# Interface replacements in a nanobody designed against a YafQ family toxin

The target was a bacterial YafQ family toxin of a type II toxin-antitoxin system.

Target sequence: MKSIRRSTQFKKDYKRIKKSCKNIAELRQVINKLANDEELEPKYRDHALVGNYSGCRECHIEPDWLLIYKNSITELALIRTGSHSELF

Starting nanobody, numbered sequentially rather than by an antibody scheme: QVQLVETGGGSVQAGDSLTLSCAASERTLSNYRPGWYRQVPGKEREPVAALSKHRGGTNYADSVEGRFTISRDNAKNTMYLRMSSLKPEDTAVYYCAAIKYYFDEPSYSYWGQGTQVTVSS

A model of the two together, with the target as the first chain:
Amino acid sequence: MKSIRRSTQFKKDYKRIKKSCKNIAELRQVINKLANDEELEPKYRDHALVGNYSGCRECHIEPDWLLIYKNSITELALIRTGSHSELF
Amino acid sequence: QVQLVETGGGSVQAGDSLTLSCAASERTLSNYRPGWYRQVPGKEREPVAALSKHRGGTNYADSVEGRFTISRDNAKNTMYLRMSSLKPEDTAVYYCAAIKYYFDEPSYSYWGQGTQVTVSS
Repeated sequence: MKSIRRSTQFKKDYKRIKKSCKNIAELRQVINKLANDEELEPKYRDHALVGNYSGCRECHIEPDWLLIYKNSITELALIRTGSHSELF
Repeated sequence: QVQLVETGGGSVQAGDSLTLSCAASERTLSNYRPGWYRQVPGKEREPVAALSKHRGGTNYADSVEGRFTISRDNAKNTMYLRMSSLKPEDTAVYYCAAIKYYFDEPSYSYWGQGTQVTVSS
């Protein structure tokens, strides 16, 4: 069975986002799609990352709200979530 | 209510090919993530191959990549696993499964009865 893993930093990011006015339901919906290998709509601008995040992908929950993740047959790893300035 | 039926297992020699079939409903193959899993006695089931719900996506375990091919025939509501260059370590009970994953809830999974594949040296 595939697992959904949350990094230590993702857990901190998620707690911060939950305290904000952000739409957590949209983040949850995107994560569910990724876990089930569903195609994301173009608005989420899903793409591969390079450099320090080599091997990761990024998508945009909102224009300045990113989700950084890795996805394989055994695991969806949730790496980070937050604004561009927070993550880069 | 969800039925998955595997066929095509059997005994073969190392280096041979074998194709497994999984018959399921159109709703099952469309609403769940279909895939193949295998189990060696005394070990946990491990993923072998899975289809994406969007076009062209496939995922393979490292141990079978390049040797196994998963495919789907929508007209027959059937998923296939073509296994080539079989090795004794591929000996296992093979299951087809339909799984739906959730971030913050238990996953739903439906499994077939399994079909034995035995590879002799």

All structures and effects on binding were predicted computationally, and none was measured.

## 1. Y102D/F103S/S107T

In the starting template, Phe103 of CDR3 packed against target Arg6, Tyr14, Arg28, Ile31 and Leu78, while binder Tyr102 and Ser107 made only glancing contacts. Predicted binding was much weaker, and the mutant could not be placed reliably. Loss of the phenyl ring was the likeliest cause, although it was not tested alone.

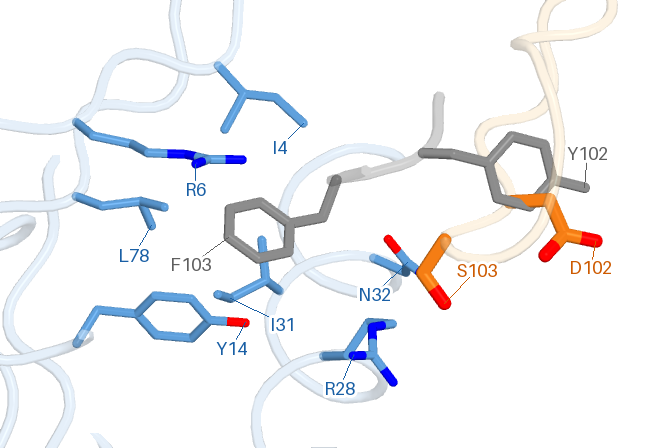
F103S/Y102D laid onto the template's pose, with old side chains gray, new ones orange and target residues, including Arg6, Tyr14 and Ile31, blue. The close-ups each come from a single predicted structure, whose polar contacts are dashed; only those that persist from model to model count as bonds in the text.

## 2. K53R/N59K

In CDR2, Lys53 formed a salt bridge with target Glu38 and a backbone hydrogen bond with target Asp37, to which binder Asn59 also bonded. Predicted binding was essentially unchanged, and the template was retained. Arg53 lost both interactions, whereas Lys59 gained a salt bridge to Asp37, so the effects may have cancelled.

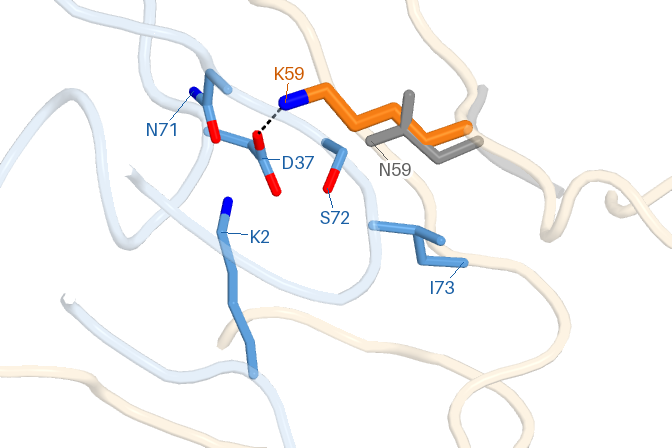
N59K with target Lys2, Asp37 and Ile73.

## 3. H54S/D104E

His54 of CDR2 rested against target Glu38 and Glu39, and Asp104 of CDR3 paired with target Arg28. The modelled interface improved, and this mutant became the template.

Glu104 formed salt bridges with both target Arg6 and Arg28 and a hydrogen bond with Tyr14. Binder Glu105 also paired with Arg28, while Ser54 made little contact. The extra methylene of glutamate probably brought more partners within reach, although the two replacements were not separated.

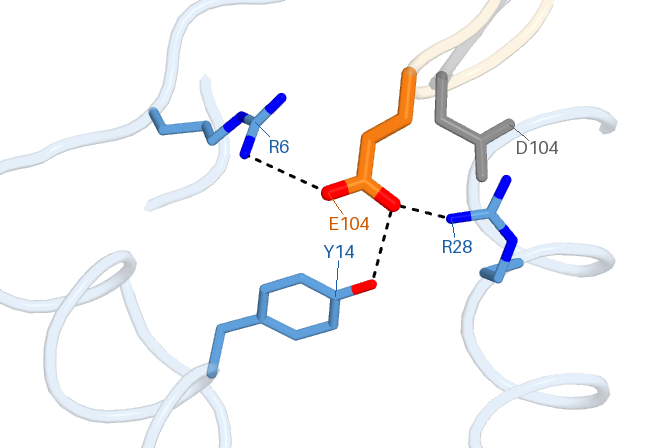
D104E with target Arg6, Tyr14 and Arg28.

## 4. S52T/K53T/Y102Q

Ser52 and Lys53 of CDR2 both hydrogen-bonded to the backbone of target Asp37, and Tyr102 of CDR3 grazed target Ile4 and Asn32. Predicted binding was stronger, and all three replacements were carried forward.

Thr53 kept the backbone pairing and added hydrogen bonds to the main chain of target Asp37 and Glu39. Binder Ser54 gained a bond to Asp37, Thr52 retained only packing, and Gln102 remained peripheral. A short hydroxyl side chain at position 53 plausibly suited the exposed backbone of this target loop.

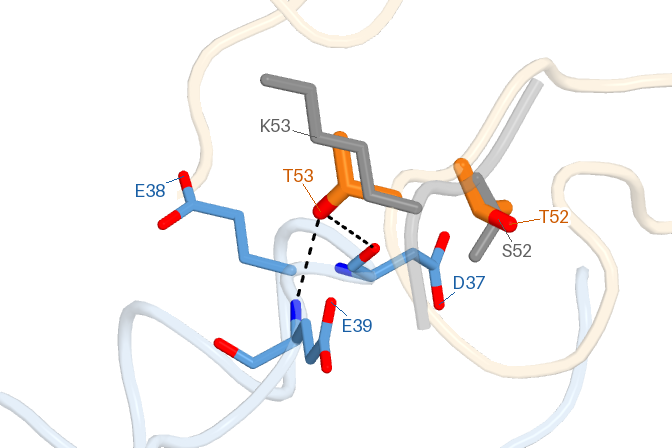
K53T/S52T beside target Asp37, Glu38 and Glu39.

## 5. I99R/Q102W

In CDR3, Ile99 lay against target Met1, and Gln102 brushed target Ile4 and Asn32. The modelled interface deteriorated sharply, and the mutant was discarded. No dependable pose emerged. A positive charge near target Lys2, or the bulk of tryptophan, could have been responsible.

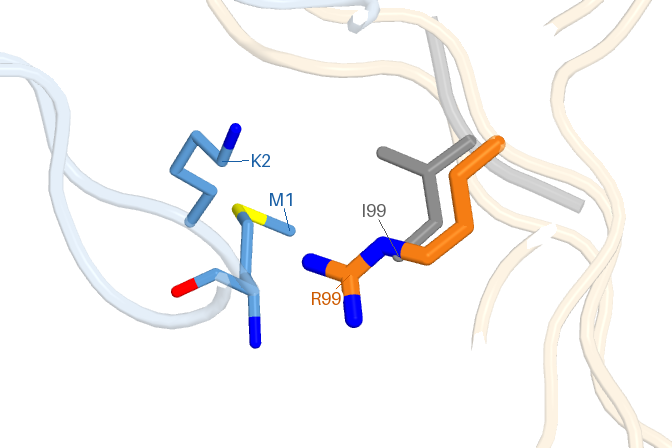
I99R near target Met1 and Lys2.

## 6. T53S/E104L/S109E

Binder Thr53 bonded to the target backbone at Asp37 and Glu39, Glu104 engaged target Arg6, Arg28 and Tyr14, and Ser109 of CDR3 touched target Met1. Predicted binding was weaker, so the template stood.

Leu104 packed against Arg6 and Tyr14 but could form neither the salt bridges nor the hydrogen bond. Ser53 kept only the backbone pairing, and Glu109 still contacted Met1. The lost polar interactions probably outweighed the new packing.

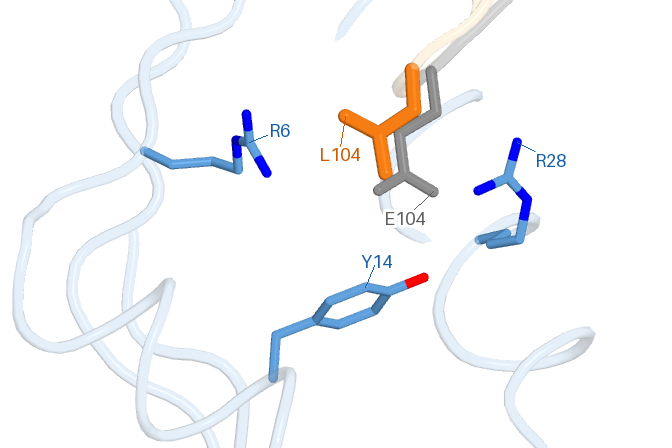
E104L among target Arg6, Tyr14 and Arg28.

## 7. R55G/F103Y

Arg55 of CDR2 lay against the like-charged target Arg57, and binder Phe103 sat among target Ile4, Arg6, Tyr14, Ile31 and Leu78. The mutant was rejected, with far weaker predicted binding.

Tyr103 kept the ring contacts, but binder Glu104 lost its salt bridge to target Arg6, and binder Ser54 lost its bonds to target Asp37. Glycine may have loosened CDR2, or the added hydroxyl may have shifted CDR3 in its partly nonpolar site.

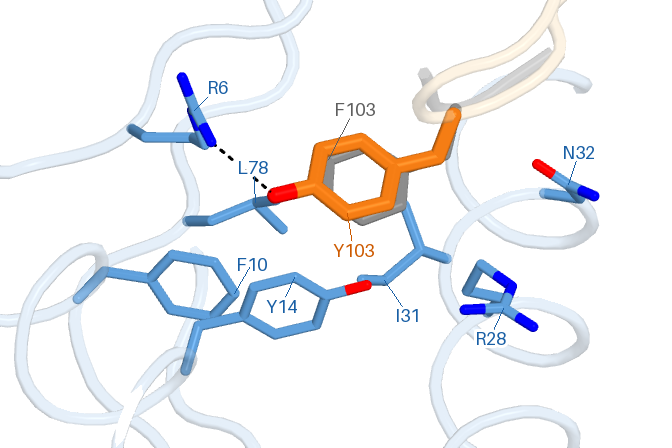
F103Y with target Arg6, Phe10, Tyr14, Ile31 and Leu78.

## 8. S107T

Ser107 of CDR3 only skimmed target Met1. The replacement left predicted binding about the same and was not adopted. Thr107 packed more fully against Met1, but this contact at the target's terminus apparently added little.

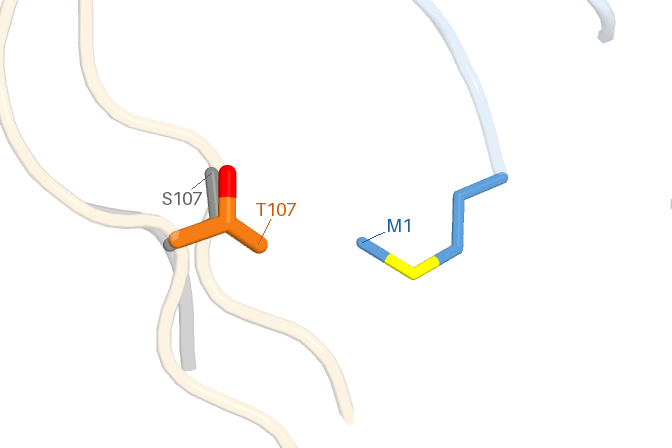
S107T beside target Met1.

## 9. T53R/R55G/S109A

Binder Thr53 bonded to target Asp37 and Glu39, while binder Arg55 and Ser109 contacted target Arg57 and Met1, respectively. The modelled interface deteriorated greatly, and the template was kept.

Arg53 gained a salt bridge to target Glu38, but positions 53 and 54 lost their bonds to the target backbone. Gly55 had no stable partner, and Ala109 still touched Met1. Ser54 had come loose in both mutants containing R55G, consistent with a more flexible loop, though neither isolated that replacement.

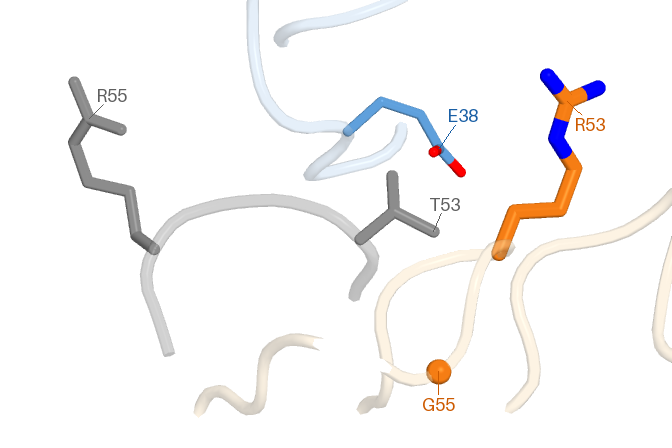
T53R/R55G near target Glu38, with the template laid onto the mutant's pose.

## 10. K100R

Lys100 of CDR3 made marginal contact with target Asn36. Predicted binding held steady, and lysine was retained. Arg100 only brushed target Asn36 and Glu38, suggesting that either basic residue could serve at this edge of the interface.

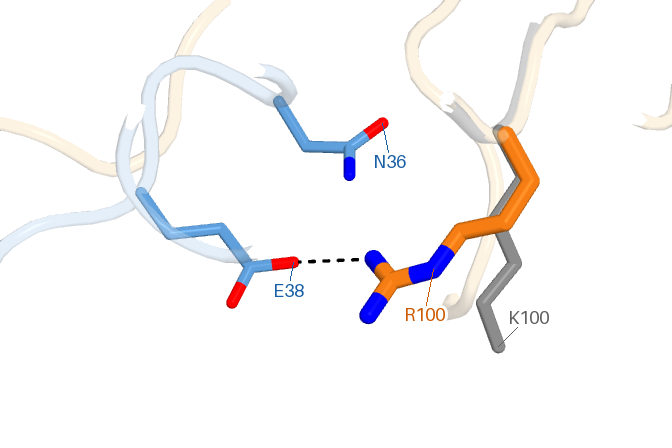
K100R near target Asn36 and Glu38.

## 11. R33W/T53Y/K100Q

Arg33 of CDR1 formed a salt bridge with target Asp37, binder Thr53 bonded to the same loop's backbone, and binder Lys100 grazed target Asn36. Predicted binding was much weaker, and the mutant was dropped. Its placement was too uncertain to assign contacts, but two large aromatic residues may have crowded the Asp37 loop.

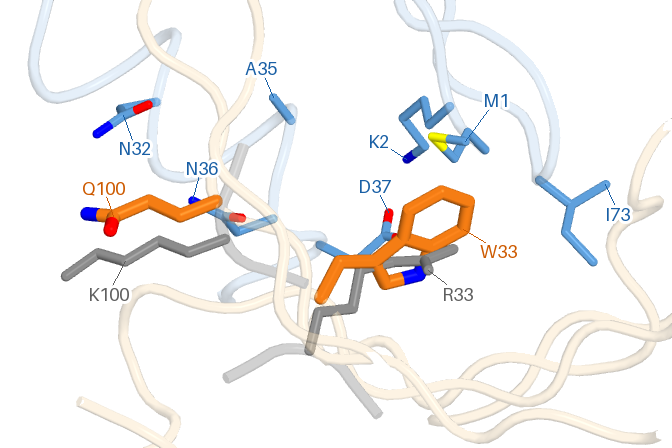
R33W/K100Q with target Lys2, Asn36 and Asp37.

## 12. T53H/S54Y

Binder Thr53 and Ser54 each bonded to target Asp37 through both backbone and side chain. The modelled interface deteriorated, leaving the template in place.

The backbone pairings survived. His53 packed against target Glu38, and Tyr54 contacted target Glu39 and hydrogen-bonded to Arg57. These gains apparently did not make up for the bonds that the small hydroxyl residues had made to the target main chain.

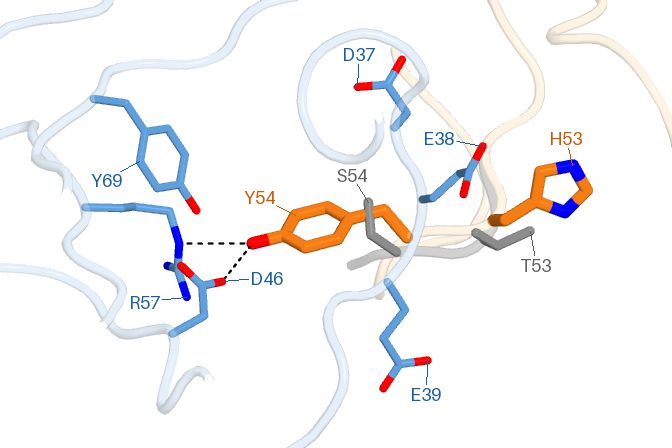
S54Y/T53H with target Asp37, Glu38, Glu39 and Arg57.

## 13. R33Y

Binder Arg33 touched target Asn36 and paired with Asp37, but also lay close to the positive charge of target Lys2. Predicted binding was stronger, making this mutant the new template.

Tyr33 packed against Asn36 and Asp37 and hydrogen-bonded to the latter, as binder Asn59 now did again. The neutral ring probably relieved repulsion from Lys2 while still supplying a partner for Asp37.

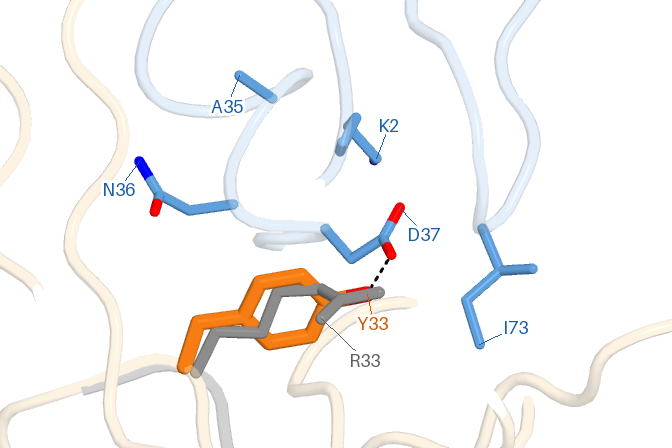
R33Y with target Lys2, Asn36 and Asp37.

## 14. T53N/E105D

Binder Thr53 bonded to the backbone of target Asp37 and Glu39, whereas Glu105 of CDR3 had no persistent contact. A large deterioration of the modelled interface followed, and neither replacement was kept.

Asn53 merely packed against target Glu38, and Asp105 remained unengaged. Binder Ser54 lost its bonds to Asp37, and binder Ile99 no longer packed against target Met1. Disruption of the CDR2 backbone pairing was the more likely explanation.

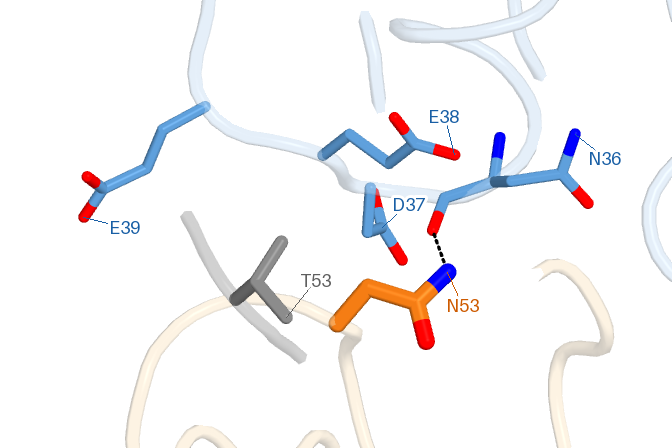
T53N beside target Asp37, Glu38 and Glu39.

## 15. Y33L/T53P

Binder Tyr33 contacted target Asn36 and Asp37, and binder Thr53 paired with the Asp37 backbone. Predicted binding was far weaker, and the template stayed.

Leu33 retained only packing against Asn36, Pro53 scarcely reached Asp37, and binder Asn59 lost its contacts with target Asp37 and Ile73. Leucine lacks a hydroxyl and proline a backbone NH, so both replacements could have removed hydrogen-bond donors.

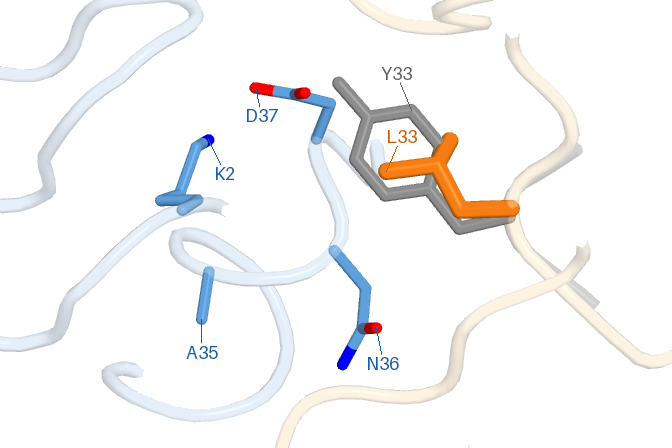
Y33L near target Ala35, Asn36 and Asp37.

## 16. Y33N

Binder Tyr33 lay across target Asn36 and Asp37 and hydrogen-bonded to Asp37. With this replacement alone, the modelled interface deteriorated severely, and tyrosine was retained. Asn33 made only faint contacts with target Ala35, Asn36 and Asp37, suggesting that polarity was insufficient without the ring's reach and packing surface.

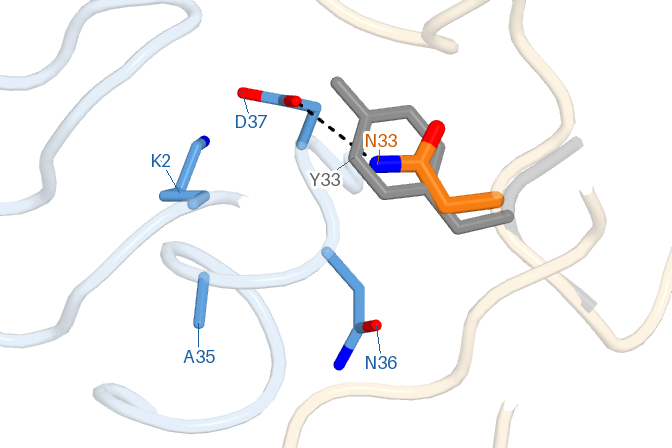
Y33N near target Ala35, Asn36 and Asp37.

## Final design and interface preferences

The best design was mutant 13, which carried R33Y/S52T/K53T/H54S/Y102Q/D104E. Its interface was modelled with confidence, and its predicted binding was much stronger than that of the starting nanobody.

Final sequence: QVQLVETGGGSVQAGDSLTLSCAASERTLSNYYPGWYRQVPGKEREPVAALTTSRGGTNYADSVEGRFTISRDNAKNTMYLRMSSLKPEDTAVYYCAAIKYQFEEPSYSYWGQGTQVTVSS

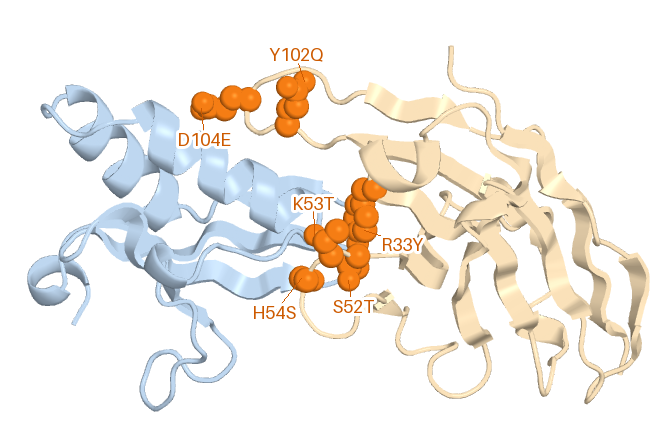
The final complex, with the target pale blue, the binder pale orange and side chains that differ from the start as orange spheres.

Around target Asp37, the predictions favored tyrosine at binder position 33 and small hydroxyl residues at 53 and 54 that bonded to the target backbone, supported by Asn59. In CDR3, they favored Phe103 against target Tyr14, Ile31 and Leu78, and glutamate at 104, long enough to reach both target Arg6 and Arg28. Binder Ile99 and Tyr101 covered the target's N terminus, although Tyr101 was never varied. Conservative replacements at 100 and 107 made little difference.

The predictions disfavored asparagine at 33, a preference tested in isolation. Evidence from combined replacements also argued against exchanging Thr53 or Phe103, and against glycine at 55, arginine at 99 or a nonpolar residue at 104.